The target is a WYL domain-containing protein from a Candidatus Woesearchaeota archaeon.

Target sequence: MIEDFIVQPQKMVLYCFSTEHLQKKDKVRFYYALKGRDGKTGIVKLAKIQHIGKGVLLVPYMYDEDVTQFFRVWNLNYKRQKVIVDEETDMVRKP

Starting minibinder sequence: SDRRLAIKALLIVSEVLAGRLRSKSEEEIKNMFDEIIKEVKTPEAKKIIEELKRLAIEEYRAQ

In silico complex, binder last:
């Protein structure tokens, strides 16, 4: 059946944010919180985020509120858009 | 879930790093993490959250 080939759309939230207003020390601390000092304890890893470009995150819908809280803690300027994604690989261009 | 608990712990670390928990004592911050750790089921998540606790306290003491 054709239905067996249809990938169920995945609900995601696209976040676009800026750190340009942050001082250098705060940018460093923010990126430690974003990525983790060891690459394992940051919000990107813990919330299964795809960091798809400078200032651009693709967040699973179930972690949307957590990421919103994270940005509010850092007083970041951001925009968010709920999206439907056929395949996450279409948003990530790295082999 | 343990993943959500780890995220909650990271949010506390972020608040400390951003200078937002200055009104709380060090012991109050430790207790926030200890309450999370009580609910953690896996050793992997516990290790992550304990590392996050250590980082938060280290930063708090440096303020």
């Amino acid at each position: 059946m054709i239905e067996d080939f249809i990938v169920q759309p995945q609900k995601m939230v696209l976040y676009c944010f800026s750190t340009e207003h942050l001082q250098k020390k705060d940018k460093v601390r923010f990126y430690y919180a974003l990525k983790g000092r060891d690459g394992k304890t940051g919000i990107v890893k813990l919330a299964k985020i795809q960091h798809i470009g400078k200032g651009v995150l693709l967040v699973p819908y179930m972690y949307d509120e957590d990421v919103t809280q994270f940005f509010r803690v850092w007083n970041l300027n951001y925009k968010r858009q709920k999206v439907i994604v056929d395949e996450e690989t279409d948003m990530v261009r790295k082999p | 879930s343990d993943r959500r608990l780890a995220i909650k712990a990271l949010l506390i670390v972020s608040e400390v790093l951003a200078g937002r928990l200055r009104s709380k004592s060090e012991e109050e911050i430790k207790n926030m993490f200890d309450e999370i750790i009580k609910e953690v089921k896996t050793p992997e998540a516990k290790k992550i959250i304990e590392e996050l606790k250590r980082l938060a306290i280290e930063e708090y003491r440096a303020q």

All structures and effects on binding described here are computational predictions, not measurements.

## Design 1: Glu59Trp

The Glu59Trp variant is predicted to bind less tightly than the starting design, which remains the current lead. Glu59, in the binder's third helix, forms a salt bridge with target Arg29. Tryptophan lies against target Arg29 and Tyr32 instead, and binder Arg3 gains a hydrogen bond to the target's Lys45 backbone. These gains apparently do not repay the lost charge pair.

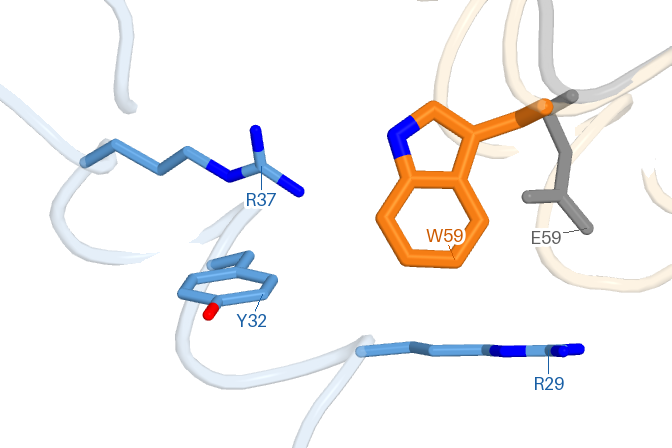
Glu59Trp near target Arg29, Tyr32 and Arg37, with the old side chain gray, the new one orange and target residues blue. In every panel, a dashed line is a polar contact in that particular model; the text goes by what most predictions agree on, which may be fewer bonds.

## Design 2: Arg4Ile

The modelled interaction of the Arg4Ile variant loses strength against the current lead. Arg4, in the binder's first helix, hydrogen-bonds to the backbone of target Met62, rests against Tyr63 and forms a salt bridge with Asp66. Isoleucine can make neither polar interaction and only grazes Tyr63, which likely explains the loss.

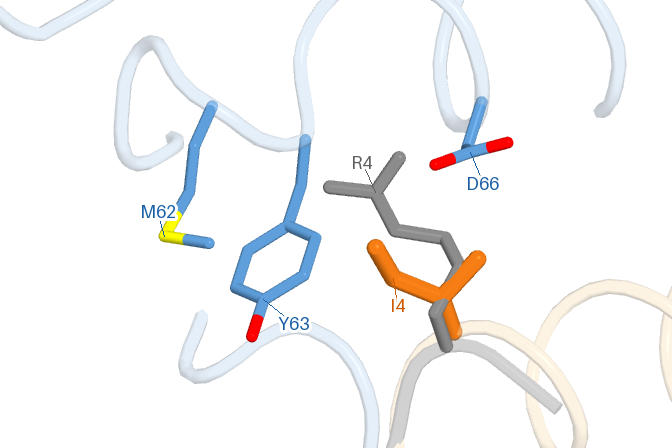
Arg4Ile with target Met62, Tyr63 and Asp66.

## Design 3: Glu15Val and Leu52Thr

Set against the current lead, the Glu15Val and Leu52Thr variant is expected to bind far more weakly. In the first helix, valine keeps glutamate's contact with target Val73. In the third, the shorter threonine gives up leucine's contact with target Thr41. Binder Ser14 and Ala18 also lose touch with target Phe70 and Trp74, respectively, though binder Leu10 reaches target Ala33. Either mutation could be responsible.

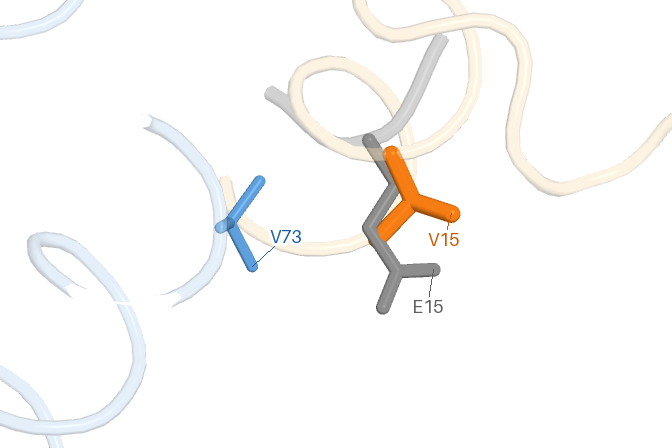
Glu15Val with target Val73.

## Design 4: Leu17Val

Against the target, the Leu17Val variant performs worse than the current lead in the prediction. Leu17, late in the first helix, meets target Trp74. Valine keeps that contact and adds target Arg29, but binder Ser14 parts from target Phe70 and binder Ala18 from Trp74. A shorter, β-branched side chain may seat this end of the helix less well.

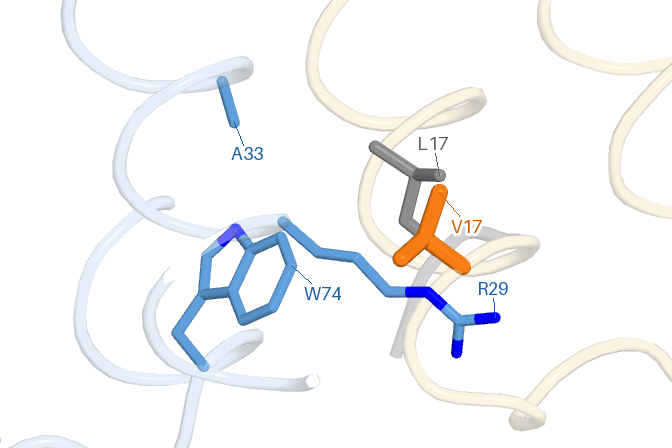
Leu17Val with target Arg29, Ala33 and Trp74.

## Design 5: Ala6Leu

Ala6Leu yields a binder predicted to grip the target far less firmly than the current lead. Both side chains sit against target Leu46, so the contacts alone do not explain the drop. Plausibly, the first helix lies so close to the target here that a methyl group already fills the space.

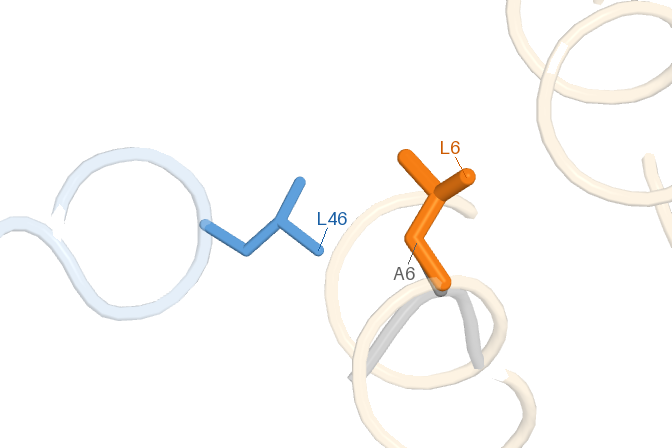
Ala6Leu with target Leu46.

## Design 6: Ser14Leu

The binder bearing Ser14Leu is modelled to engage the target far less tightly than the current lead does. Ser14, in the first helix, nestles against target Phe70 and Trp74. With leucine, the binder cannot be placed reliably, so its contacts are unknown. Aromatic neighbors often suit leucine, but there may be too little room here.

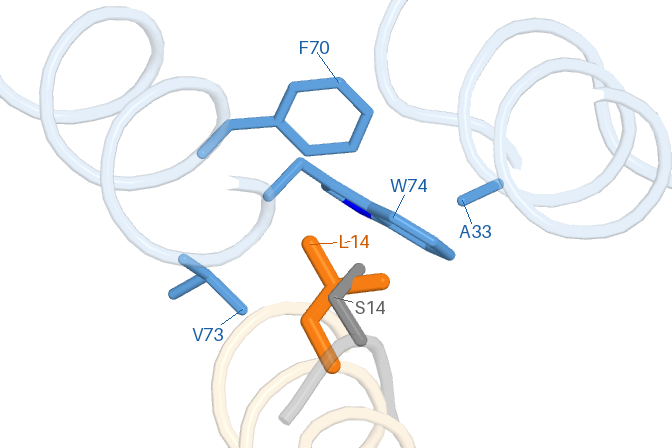
Ser14Leu with target Ala33, Phe70, Val73 and Trp74.

## Design 7: Pro43Glu and Glu50Lys

The Pro43Glu and Glu50Lys variant is predicted to bind about as tightly as the current lead and is not kept. Neither third-helix position makes lasting contact with the target, before or after. Binder Glu59 switches its salt bridge from target Arg29 to Arg37, suggesting that either arginine can serve.

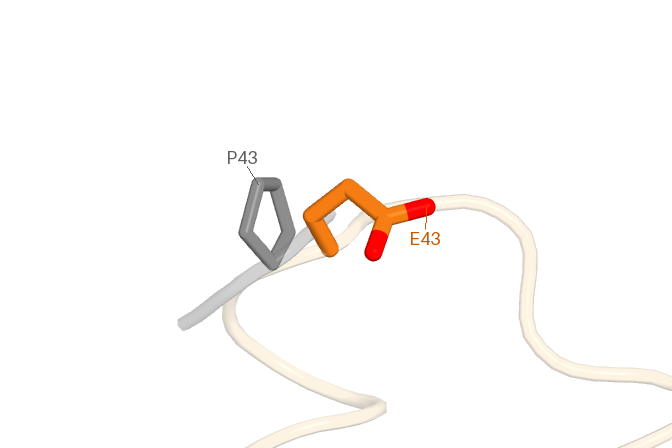
Pro43Glu, with no target residue close enough to draw.

## Design 8: Arg4Met

The computed interaction of the Arg4Met variant is weaker than that of the current lead. Methionine is long and flexible, and it preserves contact with target Tyr63. It loses the bonds to target Asp66 and the Met62 backbone, so nonpolar contact alone seems insufficient.

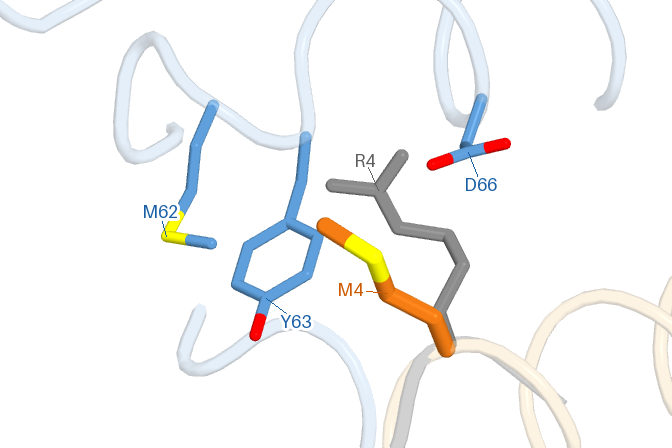
Arg4Met with target Met62, Tyr63 and Asp66.

## Design 9: Arg4Lys

Compared with the current lead, the Arg4Lys variant is expected to bind tighter, and it becomes the new lead. Lysine retains the hydrogen bond to the target's Met62 backbone, the contact with Tyr63 and the salt bridge with Asp66. These unchanged partners do not explain the gain, though a compact ammonium group may fit better than arginine's broad guanidinium.

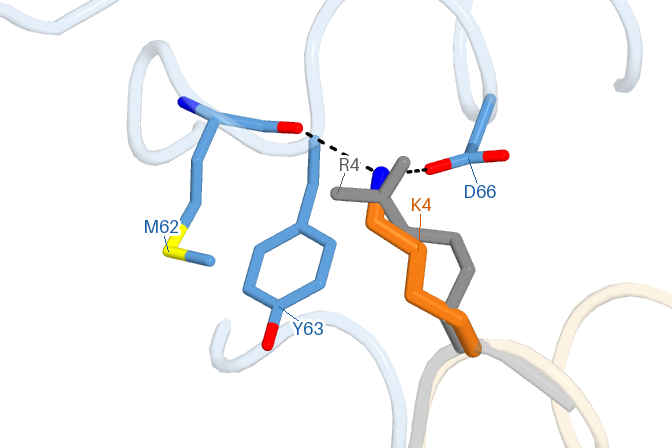
Arg4Lys with target Met62, Tyr63 and Asp66.

## Design 10: Ile7Val and Arg20Phe

The Ile7Val and Arg20Phe variant performs far worse in the prediction than the current lead. Ile7, in the first helix, lies among target Ile43, Leu46, Ala47, Tyr63 and Asp66, and the smaller valine no longer reaches Ile43. In the loop after that helix, phenylalanine still touches target Val73 but loses arginine's hydrogen bond to its backbone. Binder Leu11 also shifts from target Gln69 to Asp66. Both mutations remove something, and their effects cannot be separated.

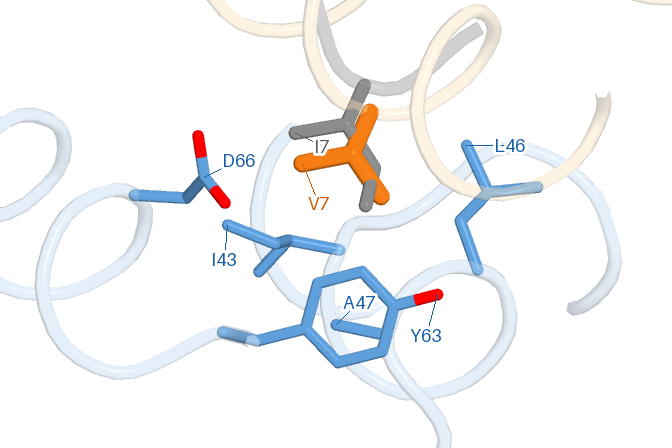
Ile7Val with target Ile43, Leu46, Ala47, Tyr63 and Asp66.

## Design 11: Glu15Gln

Glu15Gln gives a binder modelled to grip the target about as firmly as the current lead, which stays in place. Glutamine matches glutamate in length and keeps the contact with target Val73, so the charge appears dispensable. Elsewhere, the backbone of binder Leu17 gains a hydrogen bond to target Arg29, and binder Glu59 pairs with target Arg37, without evident benefit.

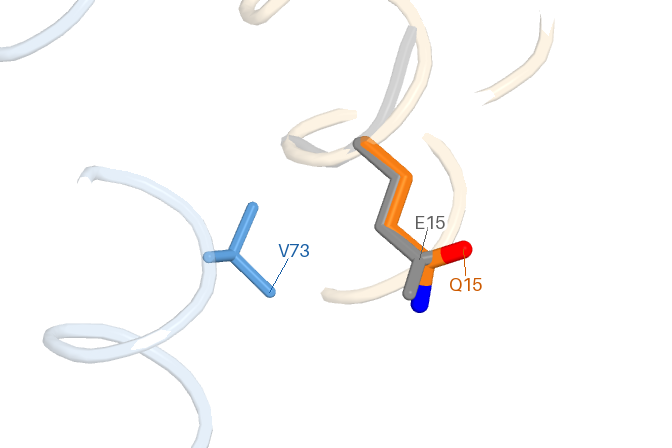
Glu15Gln with target Val73.

## Design 12: Ala6Ile

The binder bearing Ala6Ile is predicted to engage the target far less tightly than the current lead does. Isoleucine touches target Leu46 as alanine does, but binder Leu10, a helical turn away, loses its contact with Leu46. Together with Ala6Leu, this suggests that bulk here props the helix away from the target.

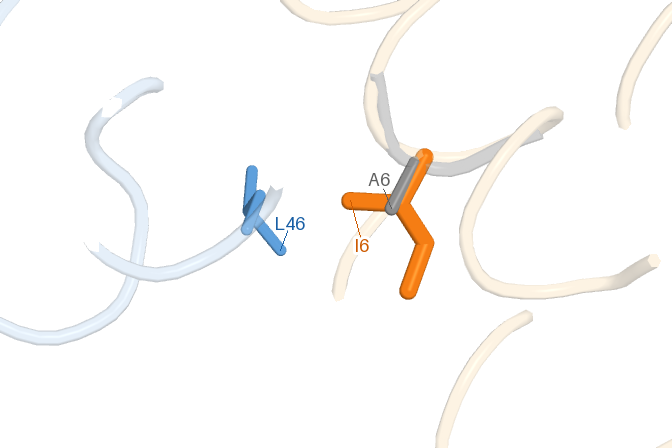
Ala6Ile with target Leu46.

## Design 13: Arg20Lys and Leu52Phe

The Arg20Lys and Leu52Phe variant is predicted to bind more tightly than the current lead and replaces it. Lys20 keeps arginine's interactions with target Val73 and adds hydrogen bonds to the Arg72 backbone and Asn75. Phe52 keeps leucine's contact with target Thr41, and its larger ring also reaches Leu46.

Elsewhere, binder Ser14 gains a hydrogen bond to target Trp74, the binder's Leu17 backbone bonds to target Arg29, and binder Ile48 meets target Thr41. Both mutations plausibly help, but neither is tested alone.

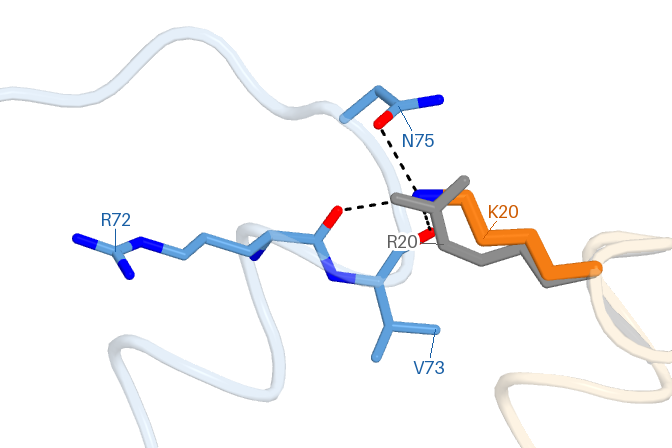
Arg20Lys with target Arg72, Val73 and Asn75.

## Design 14: Lys4Glu

The modelled interaction of the Lys4Glu variant loses strength against the current lead. Glutamate forfeits the bonds to target Asp66 and the Met62 backbone and scarcely reaches Tyr63. A negative side chain is probably ill suited to a site offering a carboxylate and a backbone carbonyl.

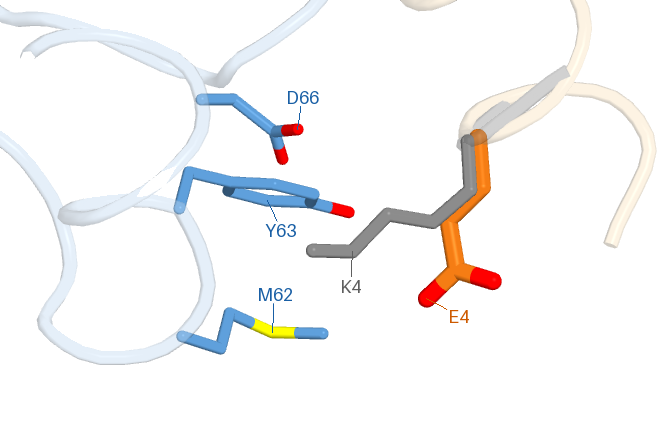
Lys4Glu with target Met62, Tyr63 and Asp66.

## Design 15: Ser14Ala

The Ser14Ala variant and the current lead are expected to bind about the same, so serine stays. Alanine trades serine's hydrogen bond and contact with target Trp74 for contact with Phe70. Binder Arg3 and Leu17 lose hydrogen bonds to target Lys45 and Arg29, respectively, and binder Lys20 lies less closely against target Val73. Given the Ser14Leu result, small size seems to matter more than the hydroxyl.

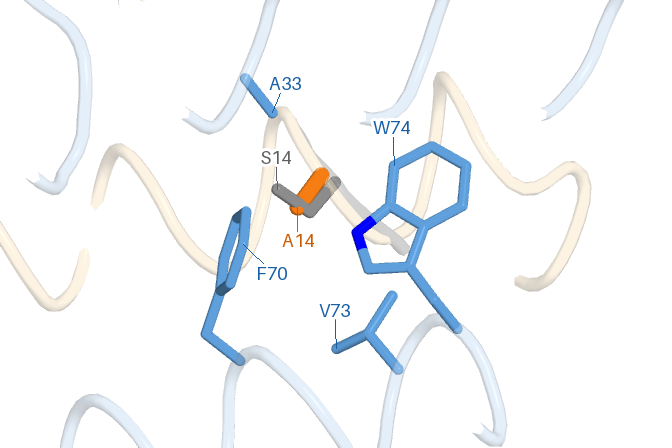
Ser14Ala with target Ala33, Phe70, Val73 and Trp74.

## Design 16: Lys4Leu

Against the target, the Lys4Leu variant is computed to perform worse than the current lead. Leucine keeps contact with target Tyr63 but bonds to neither Asp66 nor the Met62 backbone. As with isoleucine and methionine, the likely cost is the missing positive, hydrogen-bonding tip.

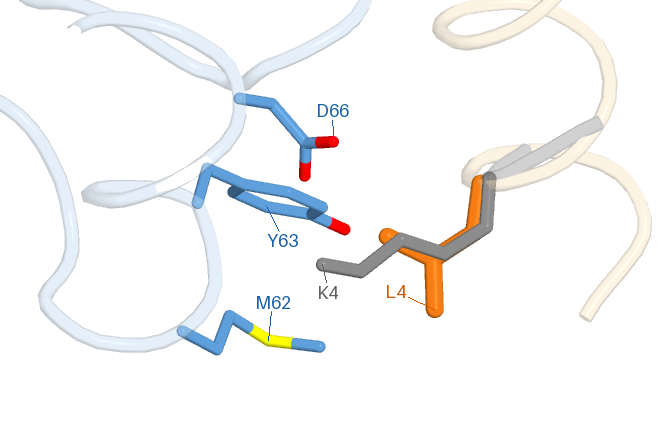
Lys4Leu with target Met62, Tyr63 and Asp66.

## Design 17: Glu15Gln

Glu15Gln, now on the lead carrying Lys20 and Phe52, yields a binder predicted to grip about as firmly as that lead. Glutamate and glutamine both rest against target Val73, a nonpolar partner with no use for a charge. The mutation is again left behind.

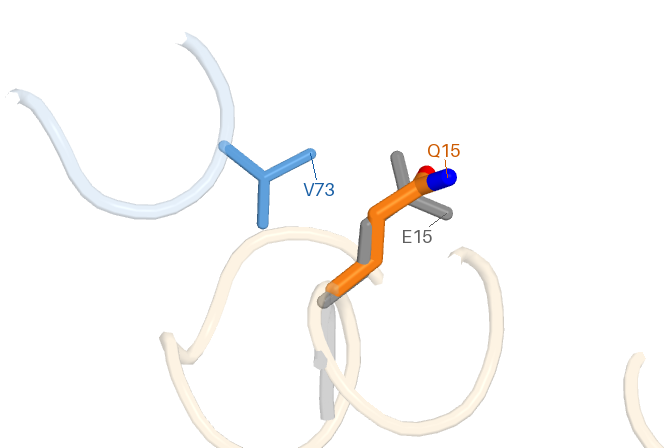
Glu15Gln with target Val73.

## Design 18: Glu15Asn and Lys20Leu

The binder bearing Glu15Asn and Lys20Leu is modelled to engage the target less tightly than the current lead does. Both new residues still touch target Val73, but leucine cannot make lysine's hydrogen bonds to target Asn75 and the Arg72 and Val73 backbones. Binder Ala18 also loses target Trp74. The missing bonds are a plausible cause, although the shorter Asn15 may contribute.

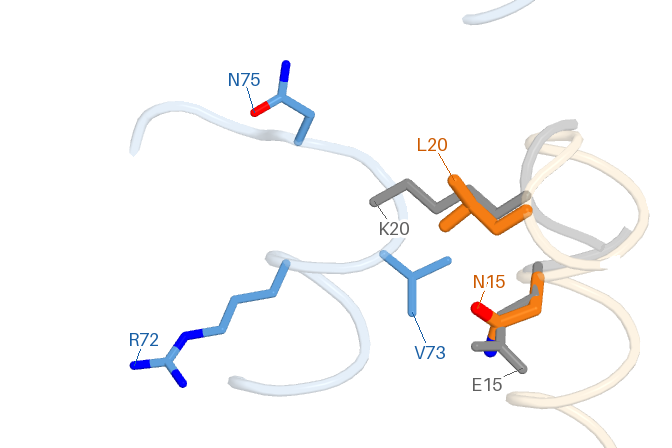
Lys20Leu and Glu15Asn with target Arg72, Val73 and Asn75.

## Design 19: Tyr60Lys

The Tyr60Lys variant is predicted to bind more tightly than the current lead and takes its place. Neither tyrosine nor lysine at this third-helix position makes persistent contact with the target, so the contacts do not explain the gain. An indirect effect on the binder's fold or overall charge is possible.

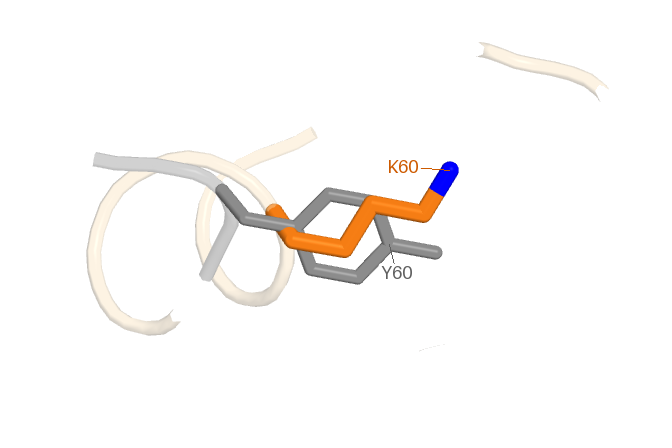
Tyr60Lys, with no target residue close enough to draw.

## What this target wants

The best design carries Arg4Lys, Arg20Lys, Leu52Phe and Tyr60Lys. It is predicted to bind far more tightly than the starting design, with a confidently modelled interface.

Final sequence: SDRKLAIKALLIVSEVLAGKLRSKSEEEIKNMFDEIIKEVKTPEAKKIIEEFKRLAIEEKRAQ

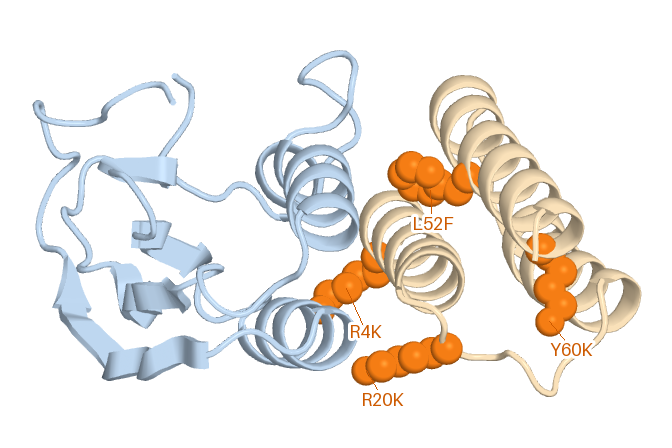
The final complex, with the target pale blue, the binder pale orange and side chains that differ from the start as orange spheres.

The binder's first helix carries most of the interface. The predictions favor keeping its nonpolar face: Ile7 and Leu10 around target Leu46, Leu11 against target Phe70, and Leu17 and Ala18 against target Trp74. Of these, only Leu17 is mutated alone, and valine serves less well. Small residues are favored at binder positions 6 (alanine) and 14 (serine or alanine), while position 15 accepts glutamate or glutamine.

At either end of this helix, the predictions favor lysine. Binder position 4 appears to need a positive hydrogen-bond donor for target Asp66 and the Met62 backbone. Binder Lys20 bonds to target Arg72, Val73 and Asn75, though its benefit is seen only alongside Phe52, which covers target Thr41 and Leu46. The third helix is also best served by keeping Glu59 near target Arg29 and, for unclear reasons, by lysine at position 60.

The changes the predictions disfavor most clearly are added bulk at binder positions 6 and 14, a nonpolar or acidic residue at 4, and tryptophan in place of the salt bridge at 59.